A minibinder for ribosomal protein eS24 from Thermofilum

A phenylalanine at the end of a helix marks this site on Thermofilum small ribosomal subunit protein eS24. With a neighbouring methionine and a loop's leucine and valine, it forms a hydrophobic patch bordered by charged residues.

Target sequence: MAVSSLRIIQEKVNKLVGRRELLVEIHHQGSGTPSRRDVAEALRNMLGTGGSAIVVRKLVTRYGQGVSEALIHIYDSDVKMKMFEPKHILRRNGLIQEQEAKKQEG

Starting 92-residue binder: GPEEQIKEDGKRMRSVLNKDPEFIKVKNSPEFQEILNSNKSPEEKAKELLKLAEKKGLFLVLAYVESGKQDYGEKGGINLLKYFIEELKKEQ

Here is the predicted structure of the unmutated complex.
């Protein structure tokens, strides 16, 4: 696993939407930038939460440090996640079926 | 782009809210229909809808506005409501 450790820097509870909004620091020294899936799994293991309600909104790696920062949403339920999280973010996280689109761009 | 994303969210918001009994009651009210059918600008309609949602306790509408602000910036909630209203007009 590319993630060595994960630390929650900030947490904000959005009561109206029913989600936790986390800013996390990710250490992956000696590895490349972790995938959104790697980050979600590491956070799930850290928090002991089962299920698919973790969404990685943004993942940015700091050059030369083996450290990344991520903005993460954790929803109370899949229903709330699908209500509020934009579809393009859900697709990027592999949380909804992506239509067959052989990305020539990559 | 961001405008396409907000438009997609507006379509989803319409689909979700058309299944919400509390919203359906308000949508069918004269107050809401006056907003929808007025000659006011889309932004003014969105602001009036927000006020009506606050008055009627339409928490799901308020949740979408809050999410829009966080996703698309300070005006993101109002911009989302503008596209939501546009979607509702297509039903007429």
């Amino acid at each position: 696993m590319a993630v060595s450790s994960l630390r929650i820097i900030q947490e904000k509870v959005n009561k109206l939407v029913g989600r936790r909004e986390l800013l996390v620091e990710i250490h992956h020294q000696g590895s490349g930038t972790p995938s959104r899936r790697d980050v979600a799994e590491a956070l799930r293991n850290m928090l002991g939460t089962g299920g698919s309600a973790i969404v990685v909104r943004k993942l940015v790696t700091r050059y030369g440090q083996g450290v990344s920062e991520a903005l993460i949403h954790i929803y109370d339920s899949d229903v709330k996640m699908k209500m509020f999280e934009p579809k393009h973010i859900l697709r990027r996280n592999g949380l909804i079926q992506e239509q067959e689109a052989k990305k020539q761009e990559g | 782009g961001p405008e396409e994303q907000i438009k997609e969210d507006g379509k989803r918001m319409r689909s979700v809210l058309n299944k919400d009994p509390e919203f359906i009651k308000v949508k069918n009210s004269p107050e809401f229909q006056e907003i929808l059918n007025s000659n006011k600008s889309p932004e003014e309609k969105a602001k009036e809808l927000l006020k009506l949602a606050e008055k009627k306790g339409l928490f799901l509408v308020l949740a979408y506005v809050e999410s829009g602000k966080q996703d698309y910036g300070e005006k993101g909630g109002i911009n989302l409501l503008k596209y939501f209203i546009e979607e509702l007009k297509k039903e007429q």

The binder's helix 5 covers the patch, placing A63 against target L16, V17 and F84, and Y64 against target M83 and F84. Its Q70 and D71 reach target R19 and R57, respectively. From helix 1, binder R12 hydrogen-bonds to the target backbone from K82 to E85.

All structures and binding effects here are predicted by a model, not measured. Each trial makes substitutions in the template, the best binder so far.

In trial 1, for A to F at position 63, the model expects binding to fall. The alanine nestles against target L16, V17 and F84, and the variant cannot be docked reliably, probably because a ring has no room there. The template keeps A63.

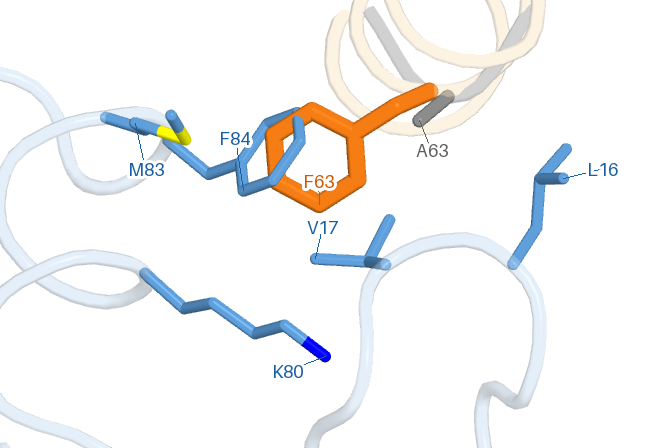
A to F at position 63, overlaid on the template's pose near target L16, V17 and F84, with the old side chain gray, the new orange and target residues blue. Throughout, dashed lines are the polar contacts of just the one model drawn; some don't hold up in repeat predictions, and the text doesn't count them.

In trial 2, owing to S to V at position 67, the predicted complex strengthens. Serine only grazes target V17, R19 and F84, whereas valine rests against V17 and F84, presumably burying more of the hydrophobic patch. V67 joins the template.

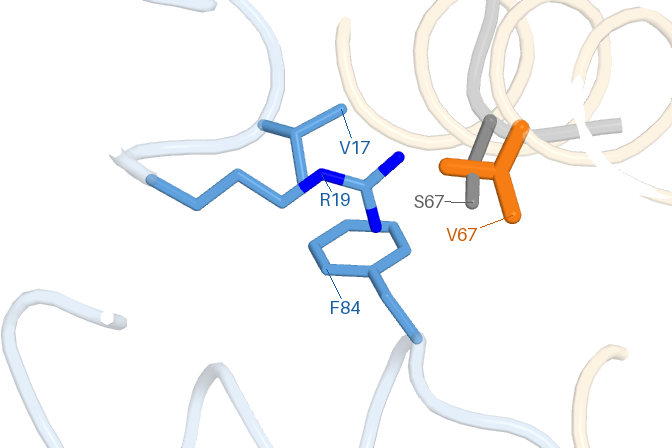
S to V at position 67, beside target V17, R19 and F84.

Trial 3 combines R to Q at position 12 with D to W at position 71, and the computed verdict is strongly destabilizing. The arginine that holds the target backbone and the aspartate that pairs with target R57 are both gone. No dependable pose emerges to separate their effects, and neither substitution is kept.

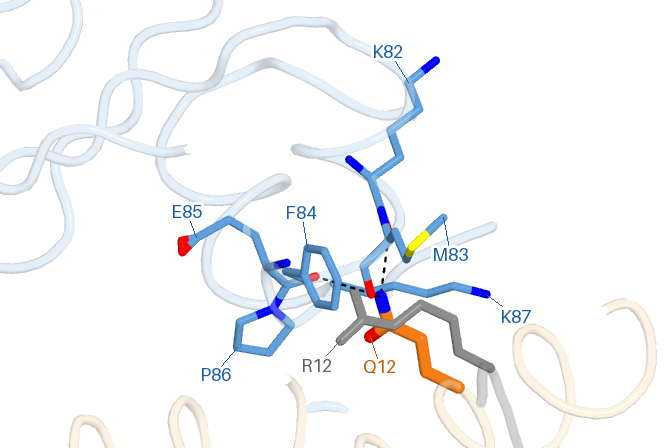
R to Q at position 12, beside target K82 through K87.

In trial 4, for L to F at position 60 and Q to N at position 70, the model expects binding to fall sharply. Binder L60 brushes target M83 and F84, while Q70 hydrogen-bonds to target R19 and E21. The ring may crowd the patch or the shorter amide fall short, but the variant's placement is uncertain. The template stands.

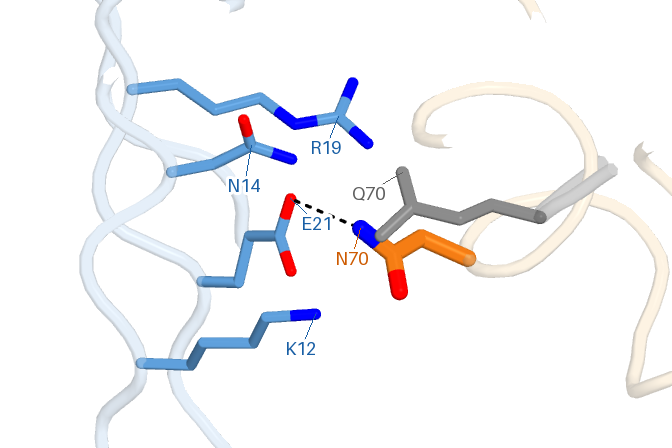
Q to N at position 70, near target R19 and E21.

In trial 5, with E to P at position 8, V to L at position 16 and D to N at position 71, the predicted complex weakens greatly. The original residues meet target K87, M83 and R57, respectively. Proline could disrupt helix 1, though without a credible pose that is conjecture. All three are dropped.

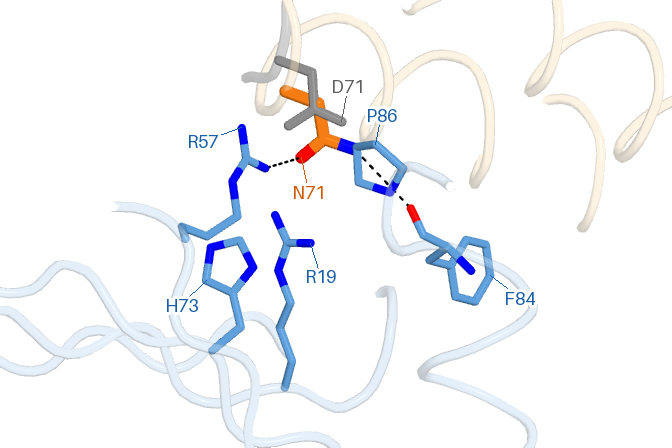
D to N at position 71, near target R19 and R57.

Trial 6 brings Q to K at position 5, L to M at position 62 and Q to E at position 70, and is computed to be about neutral. Position 5 still leans on target H88, and position 62 still skims target L16. The glutamate forms salt bridges with target K12 and R19 and a hydrogen bond to N14, but repulsion from target E21 may cancel the benefit. The template is unchanged.

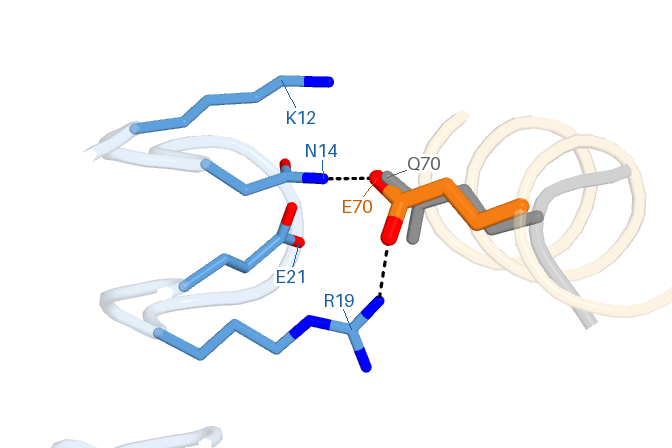
Q to E at position 70, among target K12, N14, R19 and E21.

In trial 7, for R to Q at position 12 alone, the model expects binding to drop steeply. Arginine suits the end of a target helix, where free backbone carbonyls welcome a positively charged donor. Shorter, neutral glutamine probably cannot replace this cap, and no reliable pose is found. This substitution could account for trial 3 by itself, and R12 stays.

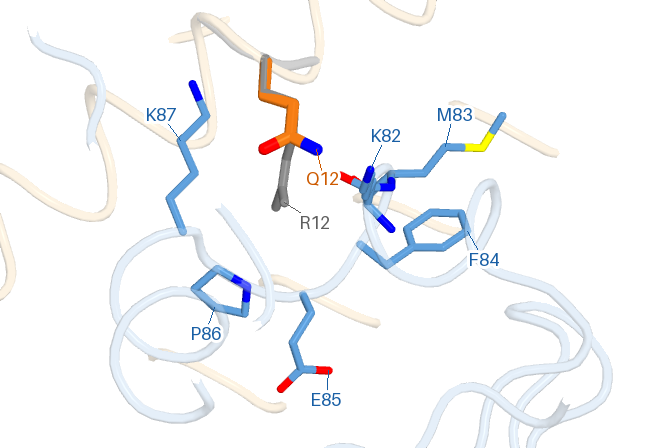
R to Q at position 12, overlaid on the template's pose beside target K82 through K87.

In trial 8, owing to D to Y at position 9, S to E at position 15 and Y to F at position 64, the modelled complex strengthens. Where aspartate hardly reaches target P86, Y9 lies against it and hydrogen-bonds to the backbone of target F84, a residue binder R12 now releases. Binder F64 keeps its packing but loses the hydrogen bond to target M83, and position 15 makes no lasting contact. Binder E8 also pairs with target K87, while F59 and L62 settle onto target L16. Y9 is the likeliest contributor, though not isolated, and all three carry forward.

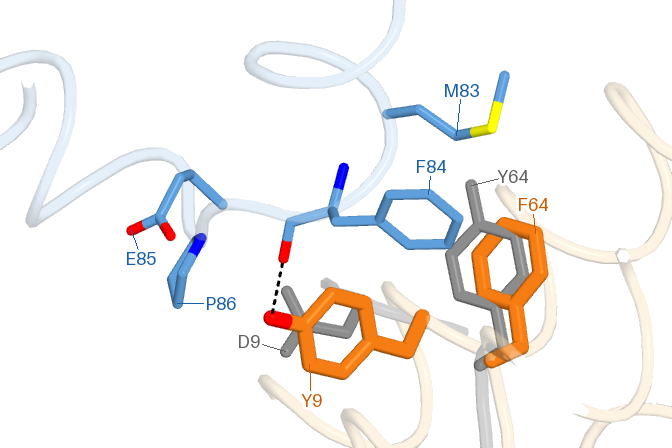
Y to F at position 64 and D to Y at position 9, beside target M83 through P86.

Trial 9 pairs K to E at position 55 with F to Y at position 64, and the predicted verdict is stabilizing. Position 55 has no persistent target contact, so the gain plausibly comes from the tyrosine hydroxyl, which again bonds to the backbone of target M83. Both enter the template.

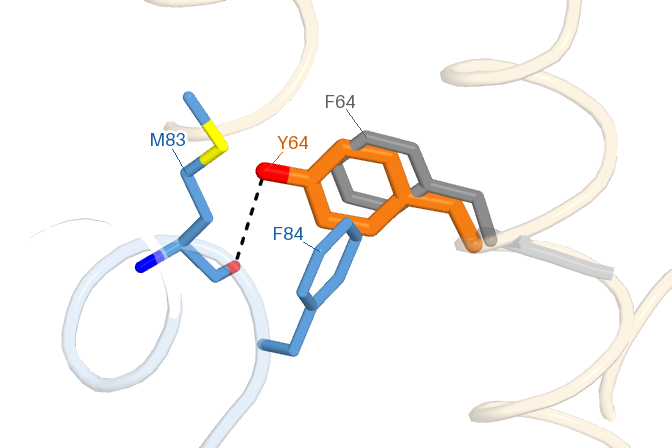
F to Y at position 64, beside target M83 and F84.

In trial 10, for K to R at position 11, F to G at position 59 and D to N at position 71, the model expects binding to rise. Position 11 stays off the interface, glycine largely gives up target L16, and N71 trades the salt bridge with target R57 for a hydrogen bond. Binder Q70 also loses its bond to target E21. These contacts do not explain the gain, but all three substitutions are kept.

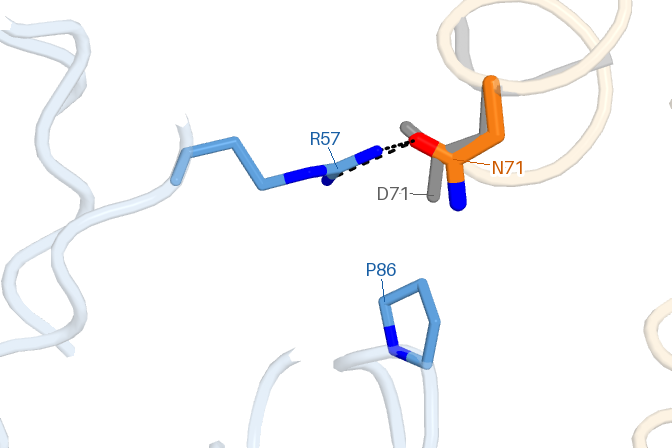
D to N at position 71, near target R57 and P86.

In trial 11, with E to D at position 8, A to V at position 63 and Y to H at position 72, the predicted complex becomes much weaker. Binder E8 lies along target K87, and Y72 just reaches target P86. The variant has no trustworthy pose, but trial 1 suggests that even valine may overfill the space at position 63. None is retained.

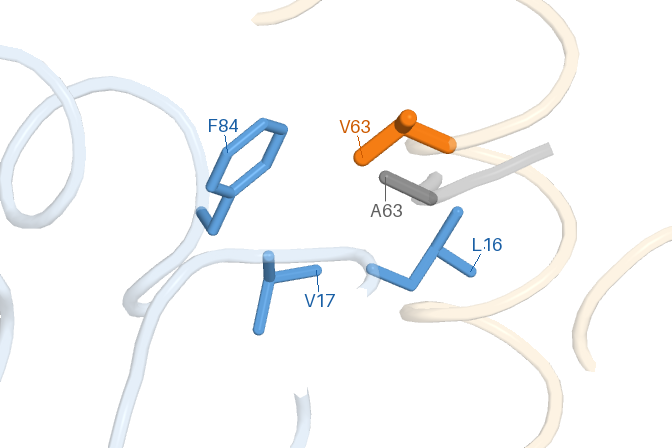
A to V at position 63, beside target L16, V17 and F84.

Trial 12 makes R to V at position 11 and L to Y at position 62, and is computed to be destabilizing. Position 11 still has no steady partner, and tyrosine meets target L16 as leucine does. Binder A63, however, loses target V17, so the larger ring may shift helix 5. The template stands.

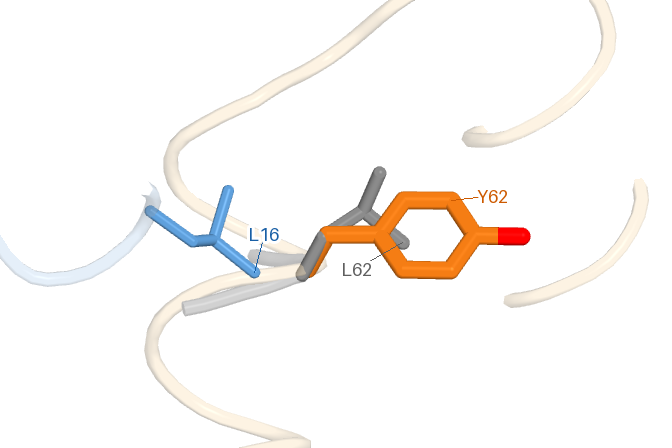
L to Y at position 62, beside target L16.

In trial 13, for L to V at position 60, A to W at position 63 and N to Q at position 71, the model expects far weaker binding. Binder L60 only fringes the patch and N71 bonds to target R57. No convincing pose remains, and tryptophan in the snug alanine site is the main suspect. All three are discarded.

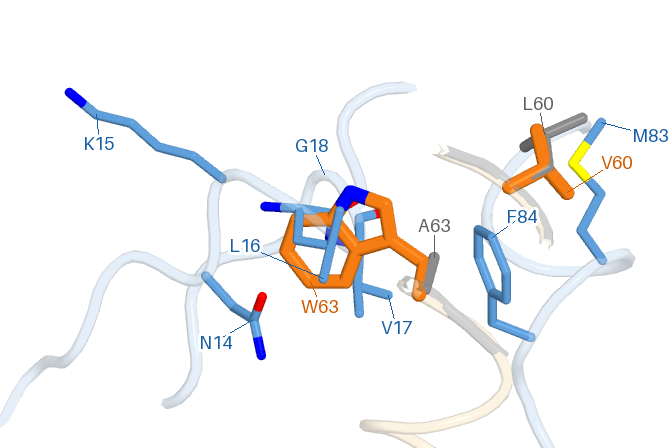
A to W at position 63 and L to V at position 60, overlaid on the template's pose near target L16, V17, M83 and F84.

In trial 14, with E to Q at position 66, the predicted complex holds much as before. The side chain moves from target V17 to L16, and binder Q70 regains its bond to target E21. Charge seems unimportant here, and the template keeps E66.

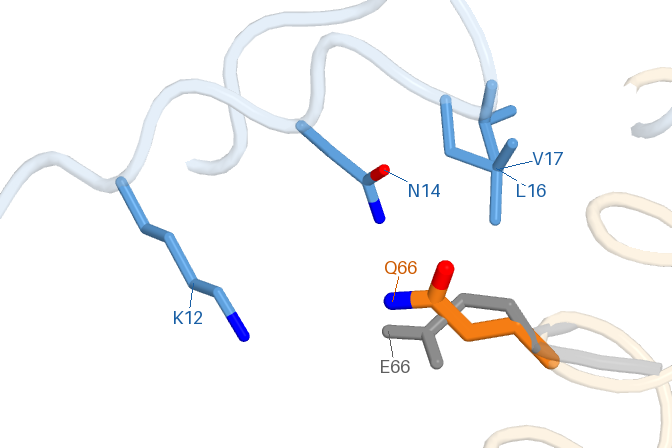
E to Q at position 66, near target L16 and V17.

Trial 15 combines R to K at position 12 with V to T at position 16, and the computed verdict is heavily destabilizing. Lysine bonds to the backbone of target K82 and E85 but no longer M83, and binder Q5 loses its hydrogen bond to target H88. Threonine still touches target M83, though it is more polar. Lysine probably cannot match arginine's broad fan of donors, but either substitution could contribute, and neither is kept.

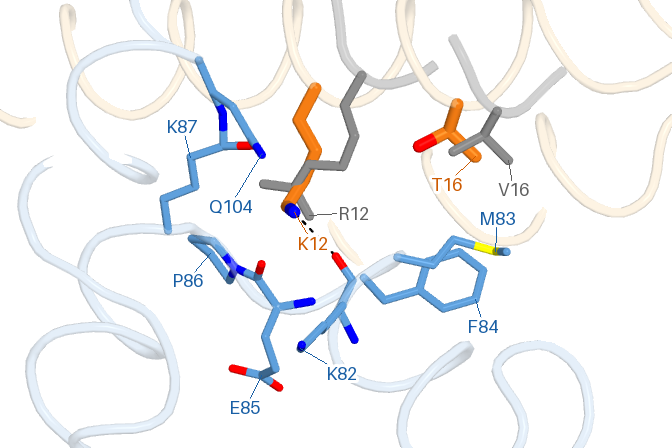
R to K at position 12 and V to T at position 16, near target K82 through K87.

In trial 16, for Y to F at position 64 and N to D at position 71, the model expects binding to fall. The hydrogen bond to the backbone of target M83 disappears, while the salt bridge to target R57 returns. This fits trials 9 and 10 without isolating either position, and the template keeps Y64 and N71.

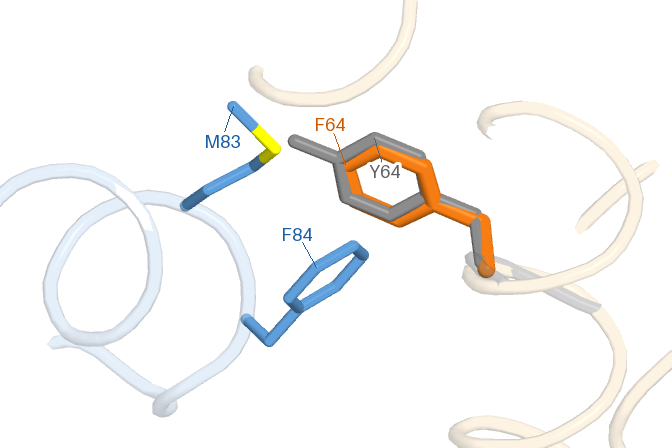
Y to F at position 64, beside target M83 and F84.

In trial 17, owing to E to K at position 8, G to N at position 59 and L to F at position 62, the modelled complex weakens severely. Position 8 leaves target K87 to pair with target E105. Binder N59 gains packing on target L16, but F62 largely loses it. Binder Q5 also loses its hydrogen bond to target H88, and Y64 its packing on target M83, suggesting that the interface has shifted. None carries forward.

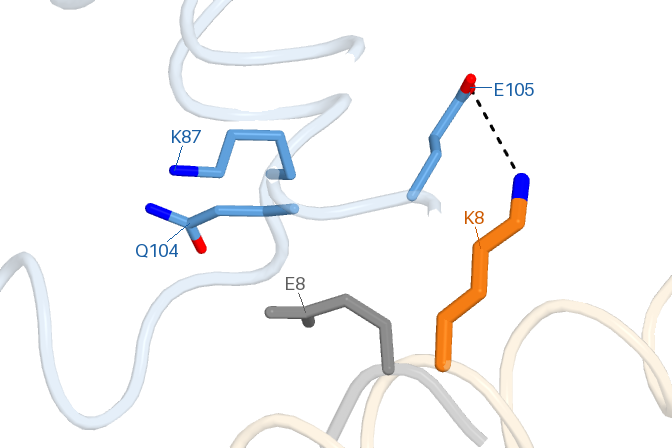
E to K at position 8, near target K87, Q104 and E105.

The best design is the template from trial 10, predicted to bind far better than the start. It carries Y9, R11, E15, E55, G59, V67 and N71.

Final sequence: GPEEQIKEYGRRMREVLNKDPEFIKVKNSPEFQEILNSNKSPEEKAKELLKLAEEKGLGLVLAYVEVGKQNYGEKGGINLLKYFIEELKKEQ

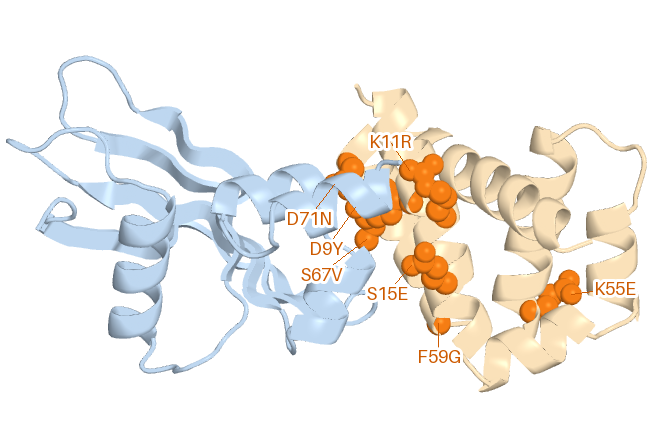
The final complex, with the target pale blue, the binder pale orange and side chains that differ from the start as orange spheres.

The predictions favor a binder that fits closely over target L16, V17, M83 and F84, with a small alanine at position 63, valine at 67 and, less certainly, leucine at 62 and valine at 16. They also favor hydrogen bonds to the target backbone from K82 to E85, above all from arginine at binder position 12, with tyrosines at 9 and 64 apparently supplying both bonds and packing. At the rim, the binder's neutral amides Q5, Q70 and N71 serve target H88, R19 and R57, and added salt bridges bring no evident advantage. The things to avoid are bulk at position 63, replacement of R12 and, more tentatively, aromatic rings at 62 and proline or lysine at 8.